Reshaping a nanobody against a four-helix bundle

The target is a bacterial four-helix bundle protein, possibly one domain of a larger chain. Its site is a helical surface mixing nonpolar and charged side chains, and the binder is a 122-residue nanobody.

Target sequence: MVGSYERLEVWERAHALALRIYAVTRNFPRAELYGLVSQLRRAAVGVPTNIAEGQSRASRKDYLRFCFIARGSLSELTYLLRLARDLGYVSVEDYTSAVEECDRVGRMLNGLMNYLGKSQVARV

Starting nanobody: EVQLQASGGGLVQAGGSLRLSCAASGSLYGLVSMAWYRQSPGKERELVAKSVGPFTYIADSVKGRFTISNDAAKNTVDLQMNSLKPEDTAVYYCNARVLITSSSGVTISNVWGQGTQVTVSS

The two are predicted to dock like this:
């Protein structure tokens, strides 16, 4: 069993990223409540939920598959953040900070996925 | 703002048990995780146990002897310490990682509770 702390750390940062998105979207126009706010929050929540779902699975293949889904959510989030900035809903400062966290979570997630894709030395 | 209140330390003989408790209060919507660290004289502060979402971590040096649990209704995290050894003697600190919104943006920062002394006599 590899790096229980590393799995905990990637989830922790993914959870924190989701909280950040809820804070960033709190004051978006009401017209966006069921539009961009909903999409941003769903993408953000999809990262930690899929990491946790993968962790609960018995096989490394299933774990890896849920990590791929989490990475897809992270990519969607990154685009939606850019759209929100370009529409003037998110300050440059909030955008930059959020994207930096997306990049950090993405690197940690890729590291976990690389580990899960590699074989382990079997016991006799 | 999040504040942490730690309790439960004290003096105990080797082989004994203690339970540390940490309660978080204040504006809790930004709370990401809670953890216990410890610091022995002349050493750096080290992570002992951490709880976040569905995950827990226990440091190898105390695995099998310490457990961490949380009560979401009370926003507390407890460290149950069994089979205590003199080398467990340290000041134990509760830690929370918190999302902070400010005029300069959104950051994640550490909040520390007061230390509580644990002394294990031989």
């Amino acid at each position: 069993m590899v790096g229980s702390y590393e799995r905990l750390e990637v989830w922790e940062r993914a959870h924190a990223l989701a909280l950040r998105i809820y804070a960033v979207t709190r004051n978006f126009p009401r017209a966006e409540l069921y539009g961009l706010v909903s999409q941003l929050r769903r993408a953000a929540v999809g990262v930690p939920t899929n990491i946790a779902e993968g962790q609960s699975r018995a096989s490394r293949k299933d774990y890896l598959r849920f990590c791929f889904i989490a990475r897809g959510s992270l990519s969607e989030l990154t685009y939606l953040l850019r759209l929100a900035r370009d529409l003037g809903y998110v300050s440059v400062e909030d955008y930059t900070s959020a994207v930096e966290e997306c990049d950090r979570v993405g690197r940690m997630l890729n590291g976990l996925m690389n580990y899960l894709g590699k074989s382990q030395v079997a016991r006799v | 703002e999040v504040q942490l209140q730690a309790s439960g330390g004290g003096l105990v003989q080797a082989g004994g048990s203690l339970r540390l408790s940490c309660a978080a209060s204040g504006s809790l919507y930004g709370l990401v995780s809670m953890a216990w660290y410890r610091q022995s004289p002349g050493k750096e502060r080290e992570l002992v146990a951490k709880s976040v979402g569905p995950f827990t971590y226990i440091a190898d040096s105390v695995k099998g002897r310490f457990t961490i649990s949380n009560d979401a209704a009370k926003n507390t995290v407890d460290l149950q310490m069994n089979s205590l050894k003199p080398e467990d003697t340290a000041v134990y600190y509760c830690n929370a990682r918190v999302l902070i919104t400010s005029s300069s943006g959104v950051t994640i920062s550490n909040v520390w509770g007061q230390g509580t002394q644990v002394t294990v006599s031989s």

Numbering is sequential along each chain, not by an antibody scheme. Initially the nanobody's CDR2 loop covers target Y5, L8 and W11, while CDR3 reaches target A16, L19 and R20. Between them, target E12 forms salt bridges with binder K50 and R97.

All structures and binding effects here are computational judgments of a predicted interface, not measurements. Every change is to the binder, and each design is compared with its parent, the best design so far.

In CDR1, S33 rests against target E12 and hydrogen-bonds to it. Is it correct to say that S33R outperforms the parent? Result: Incorrect; it is predicted to underperform. No reliable binding position emerges. Arginine complements glutamate in charge, but may be too long here and would crowd the two positive residues already present.

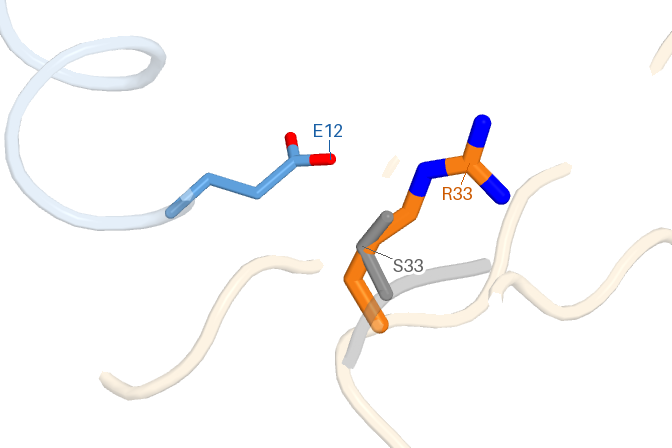
S33R near target E12, with the old side chain gray, the new one orange and target residues blue. Each close-up shows one of several predicted models, with close polar atoms joined by dashes; only those that persist from model to model count as bonds in the text.

G30 in CDR1 grazes target L19, and V52 in CDR2 contacts target L8, W11 and E12. Do G30Y and V52L together improve binding? Result: No, predicted binding stays about the same. Y30 meets target L19 and hydrogen-bonds to R26, and L52 keeps valine's partners. Binder V32 and S33 lose their packing against E12, perhaps offsetting the gains.

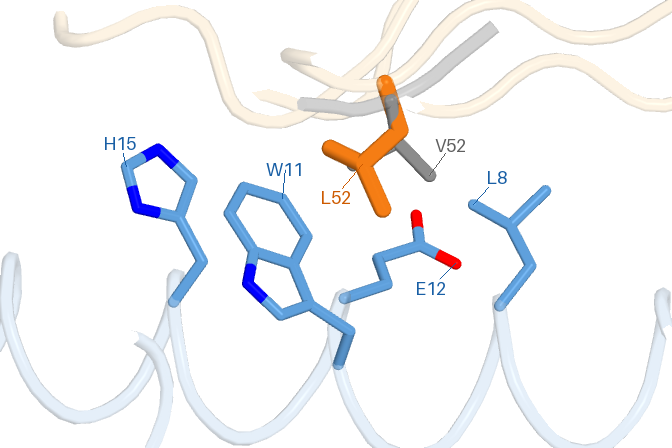
V52L with target L8, W11, E12 and H15.

Should G30R with V52T, at those same two positions, be avoided? Result: Yes, predicted binding drops. The model cannot place this binder with confidence. Arginine might be repelled by target R26, or threonine's hydroxyl might suit the nonpolar L8 and W11 poorly; the pair does not separate these possibilities.

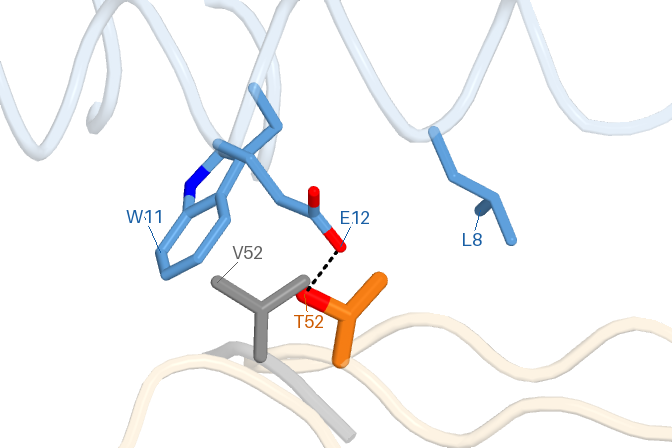
V52T with target L8, W11 and E12.

V52A alone trims the side chain facing target L8, W11 and E12. Is its effect on affinity positive, negative or null? Result: Positive, in the prediction. Alanine still touches L8 and W11 but lets go of E12. A smaller nonpolar group may let the loop settle more comfortably against the helix. This design becomes the parent.

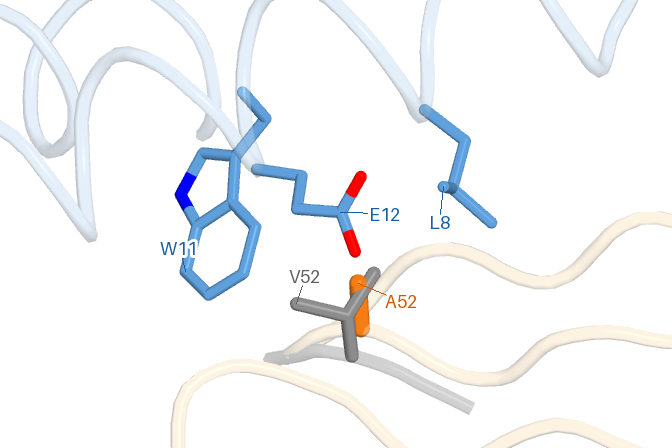
V52A with target L8, W11 and E12.

Y29 in CDR1 brushes target L19, while V106 in CDR3 lies against target R20 and hydrogen-bonds to it through the backbone. Does Y29L with V106Y hold the target more tightly? Result: Seemingly not; its modelled grip stays similar. L29 has no lasting contact, while Y106 keeps both R20 interactions and adds target A23 and V24. Covering more surface does not automatically help.

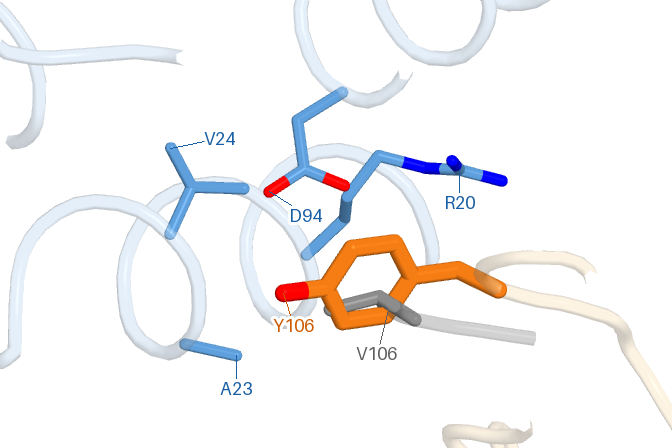
V106Y with target R20, A23, V24 and D94.

L99 in CDR3 sits against target L19. Can you order L99I without worrying about losing binding? Result: Yes, binding is expected to hold steady. Isoleucine touches target A16 as well as L19, and these similarly sized nonpolar side chains appear interchangeable here.

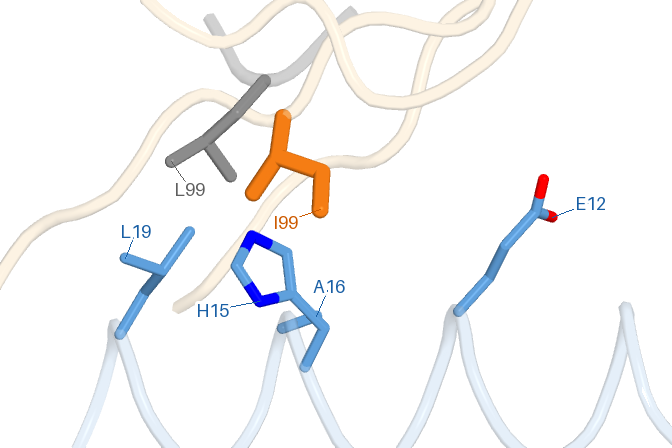
L99I with target E12, H15, A16 and L19, the old binder laid onto the new pose.

T56 in CDR2 only skims target S4 and L8. Is it correct that T56I outperforms the parent? Result: Incorrect; computed performance is on par. Isoleucine merely brushes L8, so the position is probably too peripheral for added nonpolar character to matter.

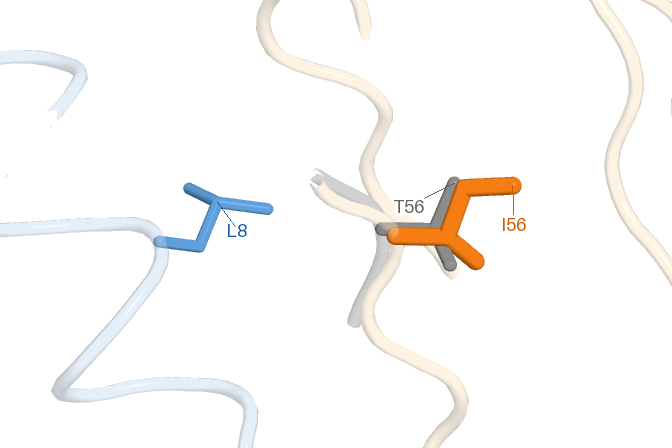
T56I beside target L8.

Binder A52 nestles against target L8 and W11. Does A52F make the nanobody bind better? Result: No, it is predicted to bind far worse. No convincing complex forms in the model. Leucine was tolerated here alongside G30Y, but a rigid aromatic ring probably exceeds the available room.

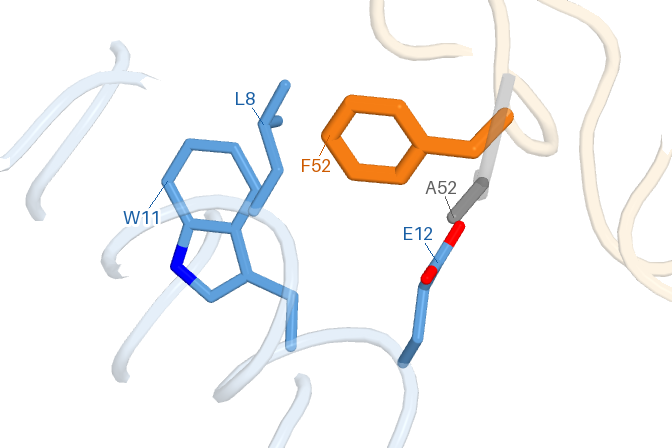
A52F with target L8, W11 and E12.

Y57 in CDR2 lies against target S4 and Y5. Should Y57E be avoided? Result: Yes, predicted binding drops sharply. The binder's placement becomes uncertain. The likely cost is replacing a broad ring, well suited to meeting another tyrosine, with a charge that prefers water.

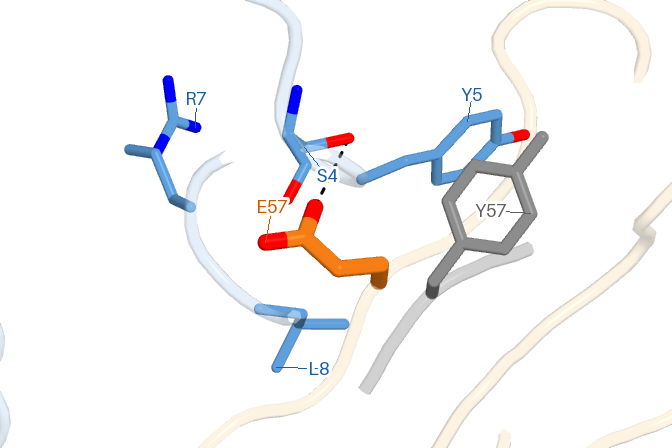
Y57E with target S4, Y5, R7 and L8.

Binder Y29 lightly touches target L19, and G53 in CDR2 lightly touches target W11. Is the effect of Y29R with G53D positive, negative or null? Result: Strongly negative, as computed. There is no dependable structure to inspect. R29 could face repulsion from target R26, and D53 puts a charge beside a tryptophan, so either may be responsible.

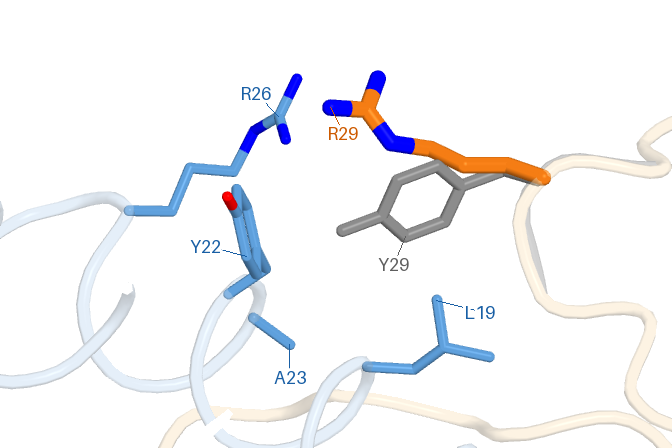
Y29R with target L19, Y22, A23 and R26, the variant laid onto the earlier design's pose.

G53F alone puts a ring where glycine grazes target W11. Does it hold the target more tightly? Result: Seemingly not; its predicted grip loosens greatly. The model finds no settled arrangement. There may be no room for the ring, or the loop may need a backbone shape that glycine adopts most easily.

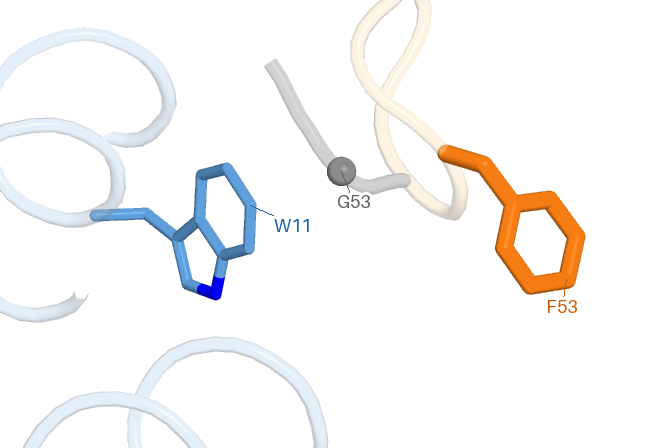
G53F beside target W11.

L31 in CDR1 has no consistent target contact, and G53 still borders target W11. Can you order L31I with G53S without risking binding? Result: No, binding is expected to fall steeply. The docking is again unreliable. L31I may contribute, but every design replacing G53 has fared badly, suggesting that even a small side chain is unwelcome there.

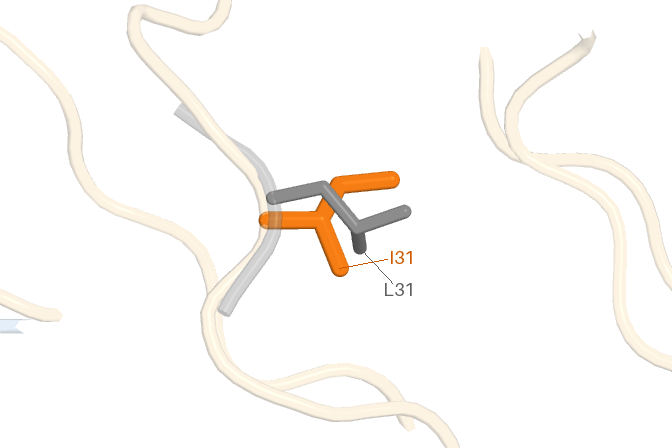
L31I, with no target residue close enough to be drawn.

Binder V106 rests on target R20 and makes a backbone hydrogen bond to it. Is it correct that V106T outperforms the parent? Result: Correct; it is predicted to bind better. T106 only skims target A16 and R20. Elsewhere, binder T101 gains target L19 and R20, binder A52 gains E12, and binder L99 leaves L19. The benefit may come from CDR3 resettling, though the contacts give no clear explanation. V106T joins V52A in the parent.

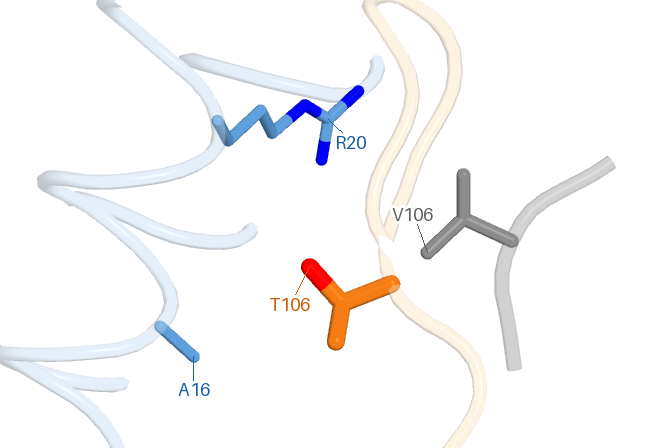
V106T with target A16 and R20, the old binder laid onto the new pose.

V32 in CDR1 contacts target W11 and E12, and the backbone of S104 in CDR3 hydrogen-bonds to target R20 and S97. Do V32Y and S104D improve binding? Result: No, modelled binding is much worse. No trustworthy complex emerges. Tyrosine may overfill a central position, or aspartate may disturb the loop; neither is tested alone.

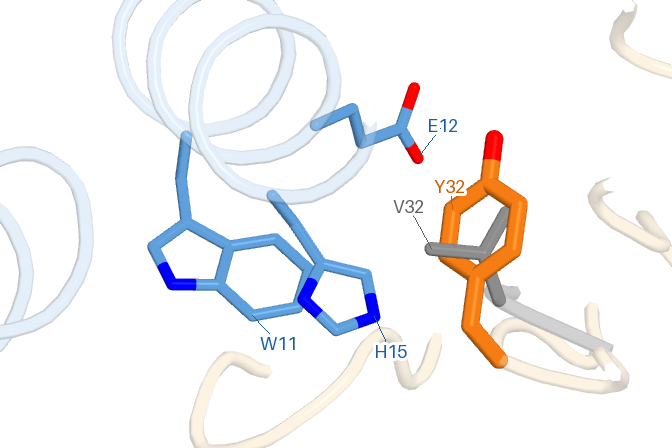
V32Y with target W11, E12 and H15.

R97 in the binder's CDR3 forms salt bridges with target E9 and E12. Should R97Y be avoided? Result: Not necessarily; it is predicted to be neutral. Y97 lies against E12 and hydrogen-bonds to target R13. The binder shifts, with its V32 trading target W11 for A16, among other exchanges. New contacts may make up for the lost salt bridges.

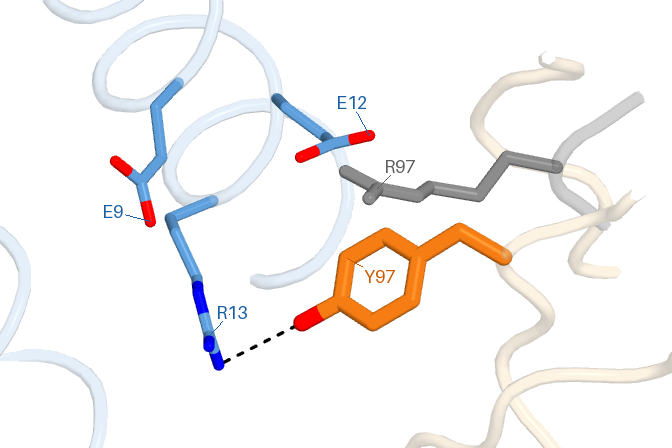
R97Y with target E9, E12 and R13.

In CDR3, L99 now touches target A16, and I108 has no lasting contact. Is the effect of L99F with I108E positive, negative or null? Result: Strongly positive, in the prediction. F99 spans target A16, L19 and R20, while E108 just brushes A16 and R20. The binder shifts: its Y29 meets target A23, its L31 backbone hydrogen-bonds to H15, and its V32 again swaps W11 for A16. Binder F55 and T101 lose target I51 and L19, respectively. The ring plausibly fills this patch better, and glutamate may suit the nearby arginine, but neither can be credited alone. Both are carried forward.

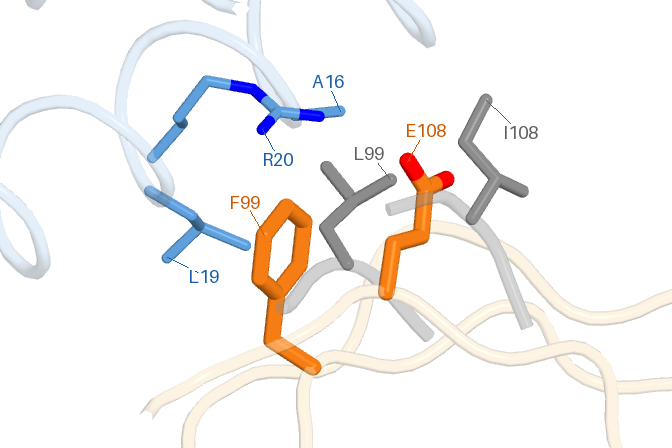
L99F and I108E with target A16, L19 and R20, the old binder laid onto the new pose.

Binder Y29 now rests on target A23. Does Y29F, which removes only its hydroxyl, hold the target more tightly? Result: Seemingly not; the computed grip is far looser. F29 loses steady contact and the binder shifts. Despite gains elsewhere, the L31 hydrogen bond goes, as does the packing of binder V32 and S33 on target A16 and E12. The contacts do not reveal why the hydroxyl matters. Y29L was tolerated earlier alongside V106Y, so the dependence may be specific to the newer pose.

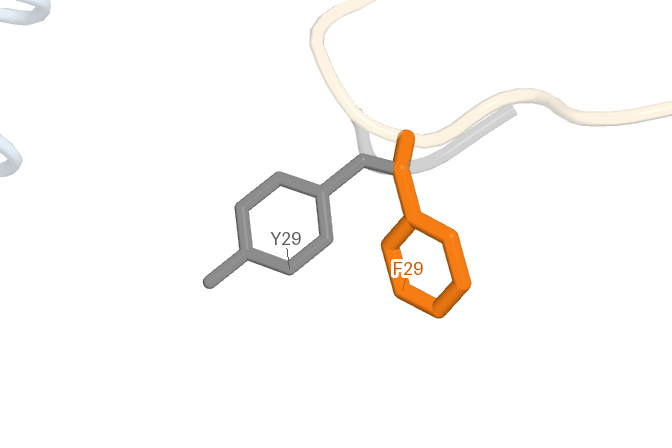
Y29F, with the old binder laid onto the new pose and no target residue close enough to be drawn.

The best design carries V52A, L99F, V106T and I108E. Its interface is modelled with confidence, and it is predicted to bind far better than the start.

Final nanobody: EVQLQASGGGLVQAGGSLRLSCAASGSLYGLVSMAWYRQSPGKERELVAKSAGPFTYIADSVKGRFTISNDAAKNTVDLQMNSLKPEDTAVYYCNARVFITSSSGTTESNVWGQGTQVTVSS

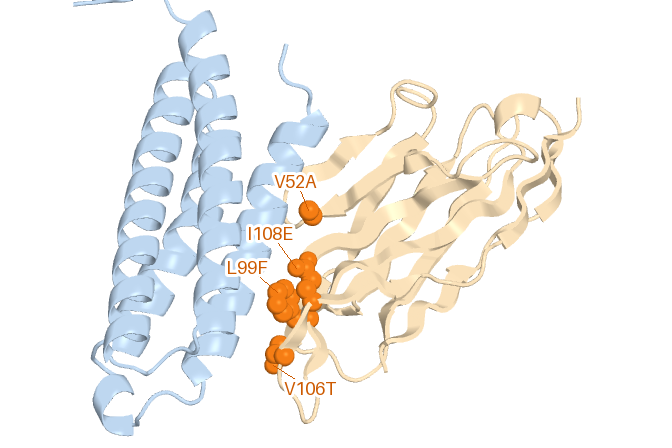
The whole final complex, with the target pale blue, the binder pale orange and side chains that differ from the start as orange spheres.

The predictions favor a close nonpolar fit over target Y5, L8 and W11: a small alanine at binder position 52, glycine at 53, and the rings of F55 and Y57, of which F55 was never varied. Target E12 is held by binder S33, K50 and R97, although tyrosine can stand in at 97. Farther along the helix, the predictions favor binder F99 across target A16, L19 and R20, accompanied by E108, with binder Y29 and T106 against target A23.

They argue against a ring at binder position 52, replacing G53, arginine at 33, glutamate at 57, and removing the Y29 hydroxyl in the final pose. Extra nonpolar bulk at the margins brings no predicted gain.